# Side-chain swaps in a minibinder against cytochrome b5

The starting design is an 83-residue minibinder that sits against cytochrome b5 from Aquirufa, mainly through its first helix and second strand. Every structure here is a computer model, and every effect on binding is predicted from those models rather than measured.

Target sequence: MKTYTRSQLALRNGQDKPEIWVAFQGLIYDMTESKLWKNGKHYEHWAGQDLTPELADAPHSEKVFEKFIPIGILAV

Starting design: GVVYTVDVRAPGADSLEDVLDVVERRFPPGYELARVQSRPDHIDVYVRRRDRDRRGRRRYRYRVRRKRRRDRRRLRITVYDDN

In silico complex, binder last:
Amino acid sequence: MKTYTRSQLALRNGQDKPEIWVAFQGLIYDMTESKLWKNGKHYEHWAGQDLTPELADAPHSEKVFEKFIPIGILAV
Amino acid sequence: GVVYTVDVRAPGADSLEDVLDVVERRFPPGYELARVQSRPDHIDVYVRRRDRDRRGRRRYRYRVRRKRRRDRRRLRITVYDDN
Repeated sequence: MKTYTRSQLALRNGQDKPEIWVAFQGLIYDMTESKLWKNGKHYEHWAGQDLTPELADAPHSEKVFEKFIPIGILAV
Repeated sequence: GVVYTVDVRAPGADSLEDVLDVVERRFPPGYELARVQSRPDHIDVYVRRRDRDRRGRRRYRYRVRRKRRRDRRRLRITVYDDN
């Protein structure tokens, strides 16, 4: 599985690049086809970020990505 | 508020990726890139602490713009304290 930098992740925000990527717990998910992430935003969360801290306390945090296969690993 | 403003030489910084590399060199120790937001005349780079508990911690926003279309070798970086 490929490793991506935070800069590479950050550009996949649905605005700078058409892809909509989100990282959670070290893994990157492609949310481009998700209607919930339209225009790179879901509720108060912007795509192109590591949302681990934001989602750690959220209900259903482990289920947000359960139907997605991660596309990569977020570099340190 | 504004923490500082600096003009930096960035020869060959043509792409957004190149600009981000230039900006990352100016992060305080222990900080990482969190989010990028592009605007017509600048980009905002949001920067947060890398540590485990990030809520309530100091955050920064690096606003980057080119000085002029013809001066592609220099970037103006304004750093804001986002707390």

On the binder's first helix, L16, E17 and L20 gather around the target's L11, while E24 hydrogen-bonds to the target's S7. On the second strand, E32 forms a salt bridge with target R6, R35 lies against target W46 and Q49, V36 meets target A10, and S38 hydrogen-bonds to target D16. Further along the binder, R48 pairs with target D50 and E54, and R54 rests on target P53.

Each candidate is made from, and compared with, the current lead: the best design so far.

## Candidate 1: R66P

Does R66P hurt predicted binding?

Prediction: No, binding is essentially unchanged. Position 66 lies on the binder's fourth strand, where neither arginine nor proline keeps a lasting contact with the target. Proline often disrupts strands, but distance from the interface probably limits its effect here. The starting design remains the lead.

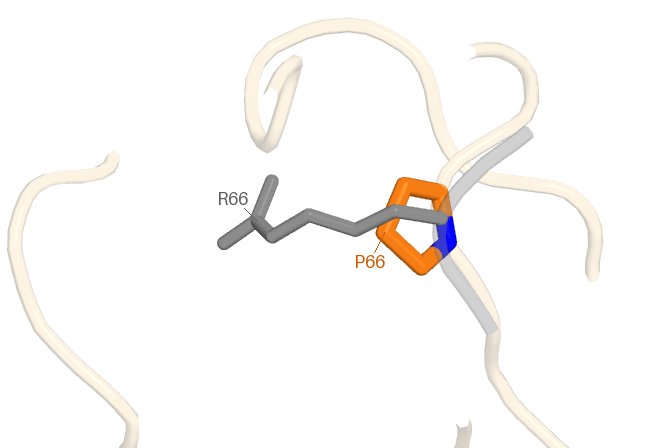
R66P, with the old side chain in gray and the new in orange; target residues, blue in these close-ups, are too distant to be drawn here. Throughout, dashed lines are the polar contacts of just the one model drawn; a bond that most other predictions lack is treated as absent in the text.

## Candidate 2: V36Y

How does predicted affinity change with V36Y?

Prediction: It falls steeply. The binder's V36 nestles against target A10 and makes a backbone hydrogen bond to target N13. With tyrosine there, the binder cannot be reliably placed on the target. A large aromatic ring probably does not fit the space that valine fills. V36 stays.

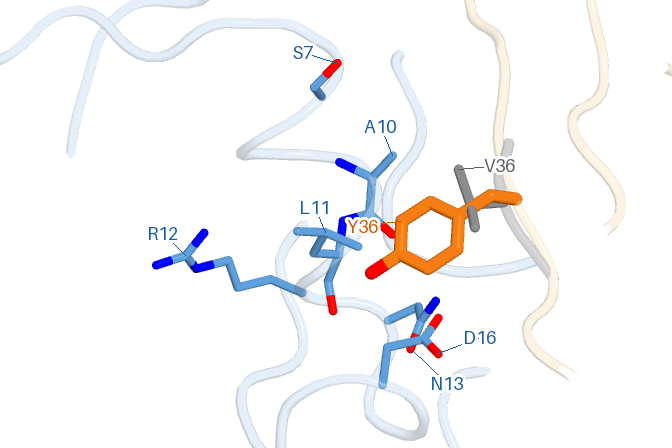
V36Y laid onto the earlier design's pose, with target S7, A10, L11, R12, N13 and D16.

## Candidate 3: E32Y and A34W

How would you describe the impact of E32Y and A34W on binding?

Prediction: Strongly negative, most likely. On the binder's second strand, E32 pairs with target R6, and A34 just grazes target G48 and Q49. With both made aromatic, no convincing complex emerges. The added bulk may hold the strand away from the target, though neither swap can be blamed alone. Both are dropped.

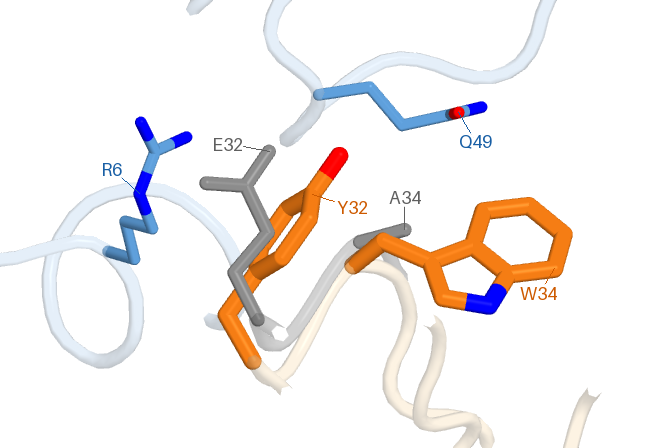
E32Y and A34W beside target R6 and Q49.

## Candidate 4: R54K

Does R54K weaken predicted binding?

Prediction: No, it stays about the same. Lysine in this binder loop leans on target P53 just as arginine does, and binder L33 picks up a contact with target R6. Both side chains are long and positive, which may make them interchangeable here. The current lead keeps R54.

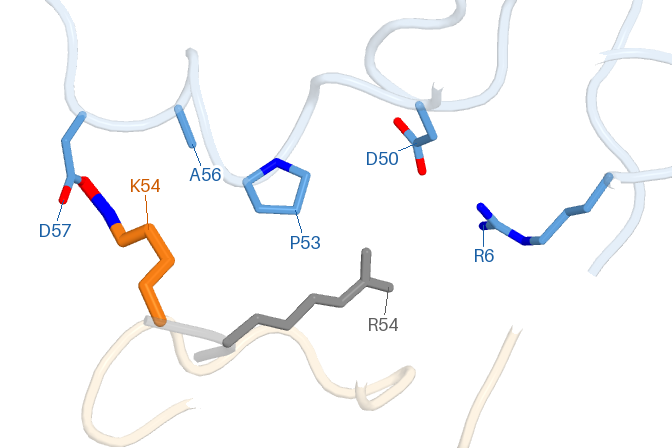
R54K with target R6, D50, P53, A56 and D57.

## Candidate 5: L20F and R35K

What happens to predicted affinity with L20F and R35K?

Prediction: It drops sharply. Binder L20 fits against target S7 and L11, while binder R35 lies along target W46 and Q49. After the swaps, the model finds no dependable placement. Phenylalanine is bulkier and stiffer than leucine, and lysine lacks arginine's flat guanidinium group, so either could be responsible. Neither is kept.

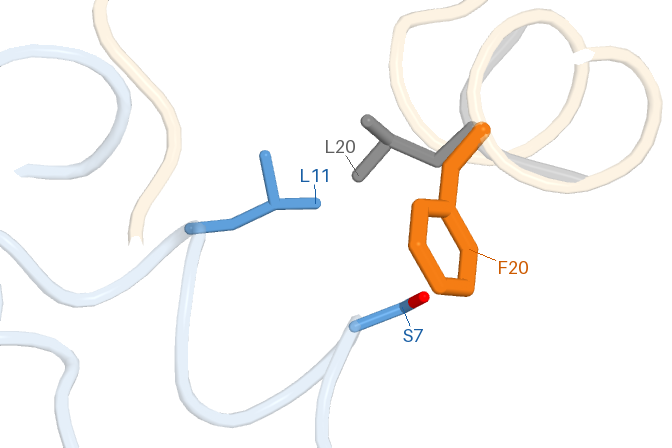
L20F laid onto the earlier design's pose, beside target S7 and L11.

## Candidate 6: R35V

What impact does R35V have on binding?

Prediction: Very negative, most likely. The binder's arginine reaches target W46 and Q49, whereas the valine version has no trustworthy bound arrangement. Arginine's long chain and flat, charged tip generally suit a tryptophan ring, and a short, branched side chain probably cannot stand in for them. R35 stays.

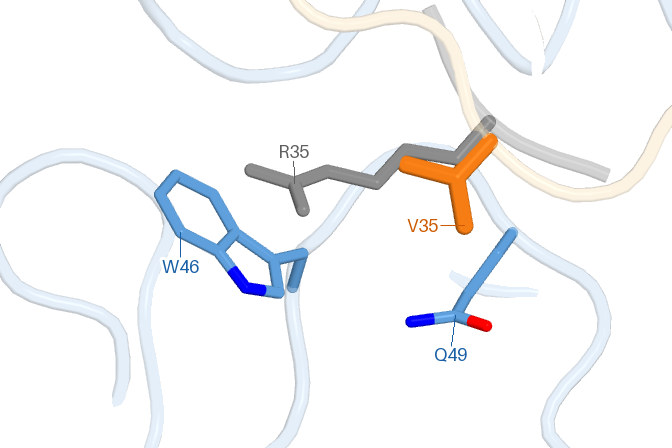
R35V next to target W46 and Q49.

## Candidate 7: E32V

Does E32V hurt predicted binding?

Prediction: No, it helps. Binder E32 forms a salt bridge with target R6 but also sits near the negative target D50. Valine still lies against R6 and carries no charge. Elsewhere, binder R48 is no longer close to the like-charged R6, and binder V36 loses its backbone hydrogen bond to target N13. Relief from repulsion plausibly outweighs the lost bonds. This candidate becomes the current lead.

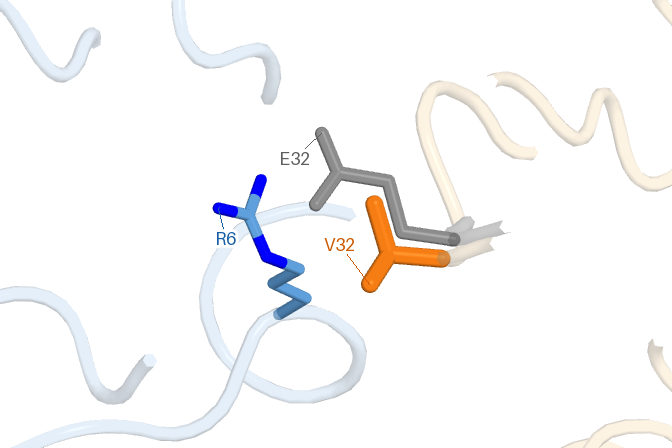
E32V beside target R6.

## Candidate 8: L16K

How does predicted affinity respond to L16K?

Prediction: It rises. Leucine on the binder's first helix touches target L11 and D16 but offers nothing to the aspartate's charge. Lysine keeps the L11 contact and adds a salt bridge to D16. Its hydrocarbon stem and positive tip seem well matched to a spot where nonpolar and acidic surfaces meet. L16K joins E32V in the current lead.

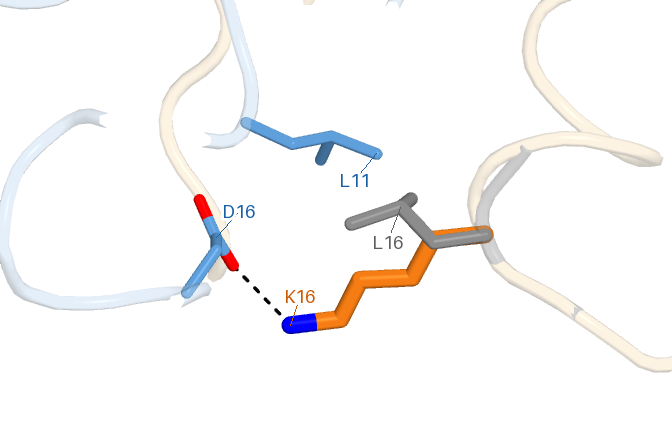
L16K with target L11 and D16.

## Candidate 9: L20N and L33Y

How would you describe the effect of L20N and L33Y on binding?

Prediction: Severely negative, most likely. In the current lead, binder L20 covers target S7 and L11, and binder L33 rests against target R6. The new candidate cannot be positioned with any certainty. Asparagine may put a polar group against a greasy surface, and tyrosine may crowd the strand, but their effects cannot be separated. Both are discarded.

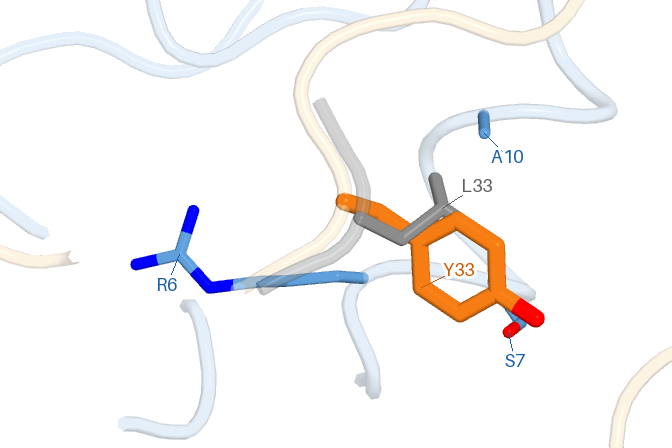
L33Y laid onto the earlier design's pose, with target R6, S7 and A10.

## Candidate 10: E17I and R52E

Do E17I and R52E hurt predicted binding?

Prediction: Yes, badly. In the current lead, binder E17 touches target L11 and forms a salt bridge with target R12, while binder R52, in a loop, rests on target P53. With both swaps, no reliable complex appears. Isoleucine cannot make that salt bridge, and glutamate brings negative charge toward an acidic stretch of the target. Either might matter, and the lead is unchanged.

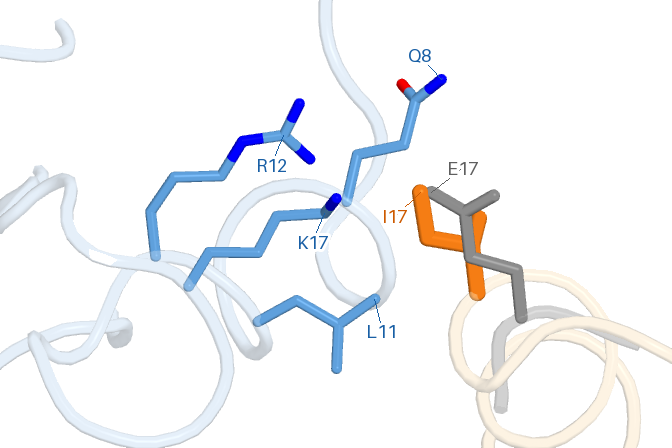
E17I among target Q8, L11, R12 and K17.

## Candidate 11: L20F

What change in predicted affinity results from L20F alone?

Prediction: It falls a long way. Leucine's fit against target S7 and L11 gives way to a binder with no settled position. Phenylalanine is also hydrophobic, so size or shape is the likely problem. This swap could account for candidate 5's result, which leaves the effect of R35K unknown. L20 stays.

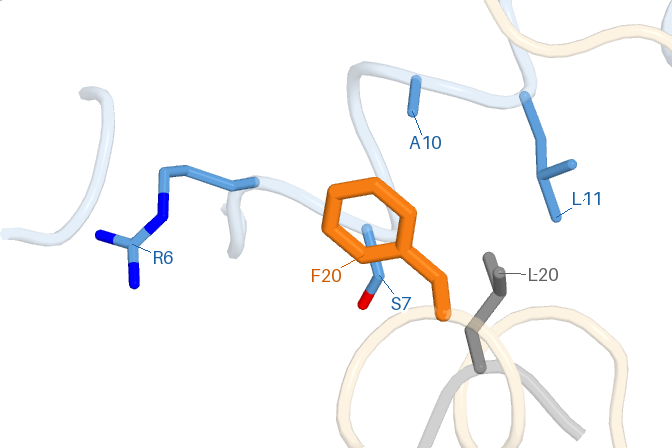
L20F with target R6, S7, A10 and L11.

## Candidate 12: R35A

What is the impact of R35A on binding?

Prediction: Negative, most likely. Alanine still touches target Q49 but no longer reaches target W46, supporting the idea that arginine's contact with the tryptophan matters. The loss is milder than with valine, so length cannot be the whole explanation, and the contacts do not reveal the rest. The swap is not kept.

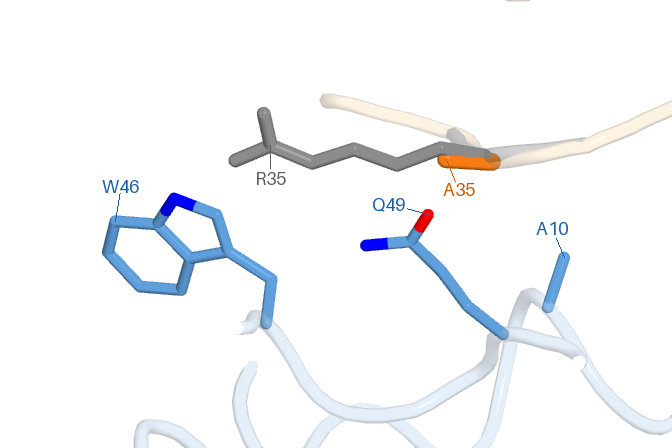
R35A with target A10, W46 and Q49.

## Candidate 13: R52V

Does R52V harm predicted binding?

Prediction: No, there is little change. Valine only brushes target P53, where arginine lies against it, and binder E17 slips off target L11. Close contact between this loop position and the proline therefore seems dispensable. The current lead retains R52.

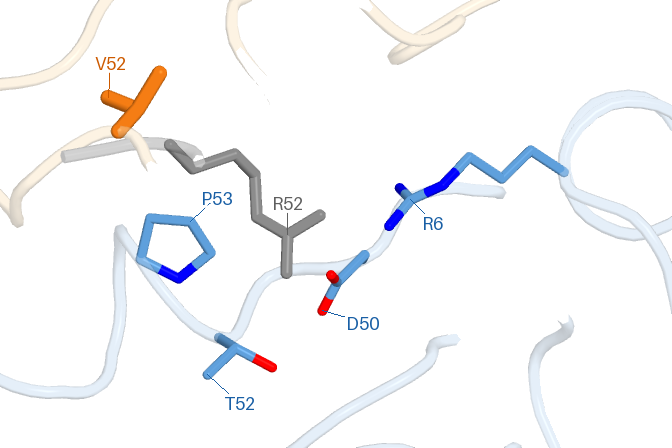
R52V near target R6, D50, T52 and P53.

## Candidate 14: E17D and R52E

How does predicted affinity change with E17D and R52E?

Prediction: It falls sharply. Binder E17 contacts target L11 and R12, and binder R52 contacts target P53, but the altered binder finds no credible seat. Aspartate keeps glutamate's charge and may simply be too short. However, the charge reversal R52E is shared with candidate 10 and could contribute to both results. Neither swap is carried forward.

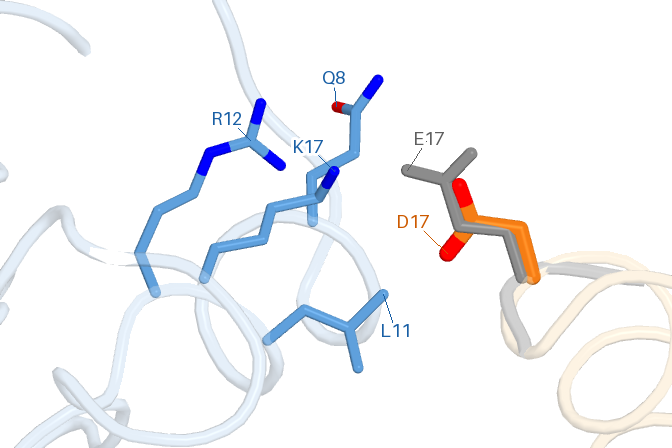
E17D laid onto the earlier design's pose, with target Q8, L11, R12 and K17.

## Candidate 15: E17V

How would you describe the impact of E17V on binding?

Prediction: Strongly negative, most likely. Glutamate reaches both target L11 and R12, while valine leaves the binder's placement uncertain. A change at binder position 17 is thus enough for a large predicted loss without R52E. Taken with the isoleucine and aspartate candidates, this suggests a need for both length and a polar tip. E17 stays.

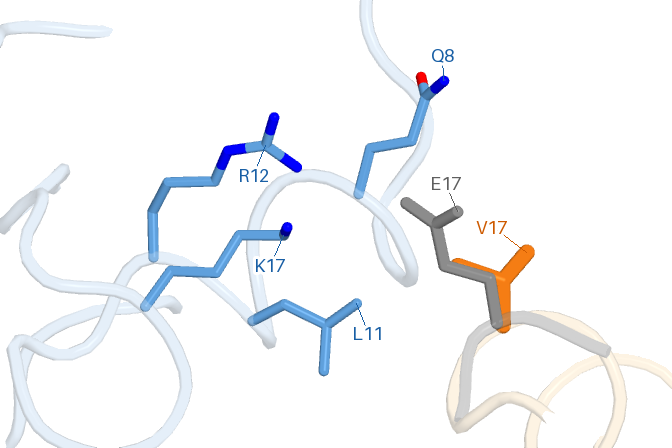
E17V beside target Q8, L11, R12 and K17.

## Candidate 16: L33I and D53G

Do L33I and D53G hurt predicted binding?

Prediction: No, they help. Binder position 33 trades leucine's contact with target R6 for isoleucine's with target A10. In the loop, D53 has no lasting contact, while glycine lightly touches target P53 and E54.

The binder's helix also changes partners: E17 leaves target L11 to lie against and hydrogen-bond with target Q8, and D21 gains a hydrogen bond to target S7. On the strand, R35 loses target Q49 and V36 loses target A10.

Isoleucine is well suited to strands, and glycine removes a negative charge near target E54. Either could help the binder settle, so the credit belongs to the pair. Both enter the current lead.

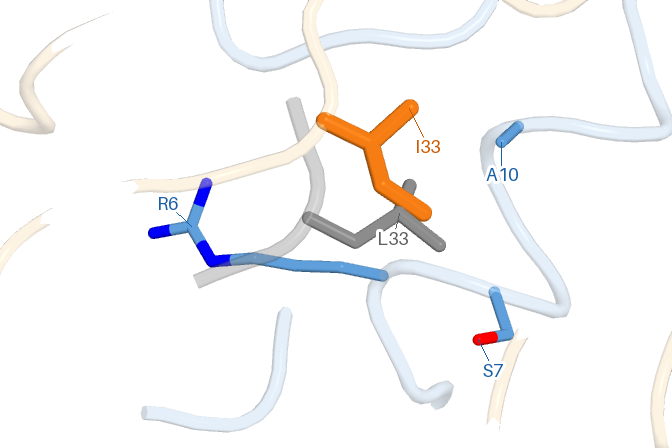
L33I with target R6, S7 and A10.

## Candidate 17: R35Y and R52W

What happens to predicted affinity with R35Y and R52W?

Prediction: It drops steeply. Tyrosine keeps arginine's contact with target W46 and adds target Q49. Tryptophan skims target P53, as R52 now does, and also target E54. Binder V36 regains target A10 as binder I33 loses it, and target Q49 loses its hydrogen bonds with binder A34 and R48. Those bonds may be worth more than the new aromatic contacts, though neither swap is isolated. Both are dropped.

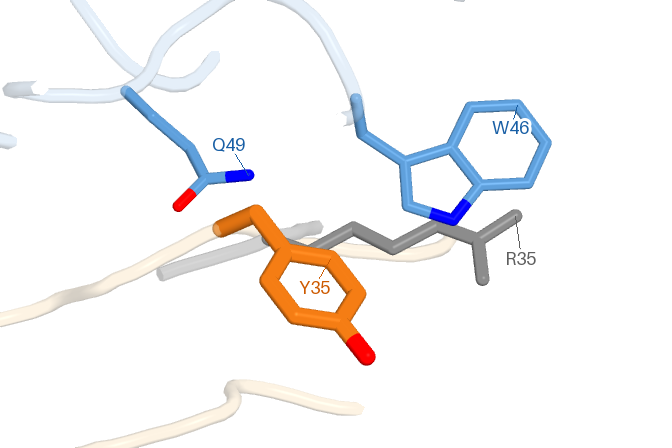
R35Y beside target W46 and Q49.

## Candidate 18: R35E

What effect does R35E have on binding?

Prediction: Very negative, most likely. Binder R35 lies against target W46, and with glutamate the model yields no dependable complex. A tryptophan's electron-rich face generally favors a positive group over a negative one, so both the reversed charge and the shorter reach may count against this swap. R35 stays.

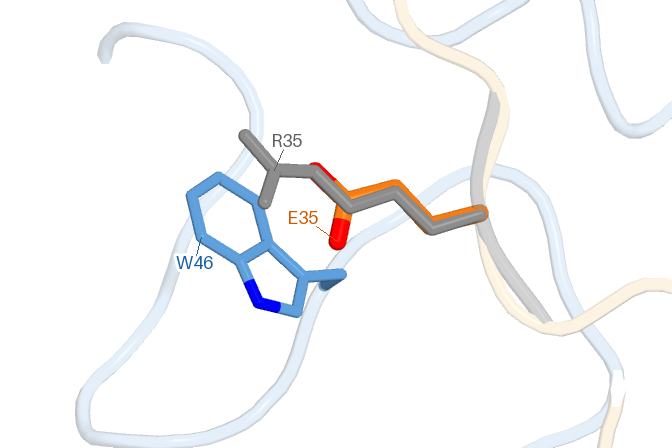
R35E laid onto the earlier design's pose, next to target W46.

## The final design: L16K, E32V, L33I and D53G

The best design overall is candidate 16, which carries L16K, E32V, L33I and D53G. Its predicted binding is far better than the starting design's, and its interface is modelled with confidence.

Final sequence: GVVYTVDVRAPGADSKEDVLDVVERRFPPGYVIARVQSRPDHIDVYVRRRDRGRRGRRRYRYRVRRKRRRDRRRLRITVYDDN

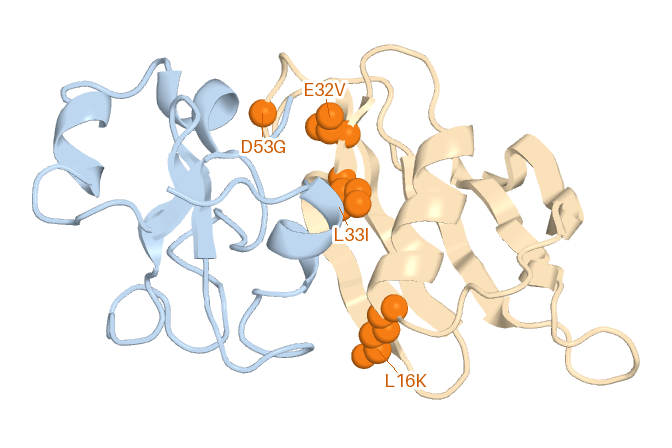
The whole final complex, with the target in pale blue, the binder in pale orange and the side chains that differ from the start as orange spheres.

## What does this target want from a binder?

Along the binder's first helix, the predictions favor lysine at 16, spanning target L11 and D16, and glutamate at 17, long enough to reach target Q8 or R12. At 20 they favor leucine against target S7 and L11. Binder D21 and E24 also hydrogen-bond to target S7, though neither is tested by a swap.

Along the second strand, they favor an uncharged valine at 32 beside target R6 and arginine at 35 against target W46, with valine preferred to tyrosine at 36. Isoleucine at 33, against target A10, is favored together with glycine at 53. The hydrogen bonds from binder A34 and R48 to target Q49 appear worth preserving.

The predictions discourage aromatic bulk at binder positions 20 and 36, valine at 17, and short or acidic replacements for R35. Candidates with aromatics at 32 through 35, or glutamate at 52, also fare poorly, but those swaps come only in pairs. Away from the core, R52V, R54K and R66P make little predicted difference. Overall, the models favor matching the target's local charge and shape over adding larger side chains.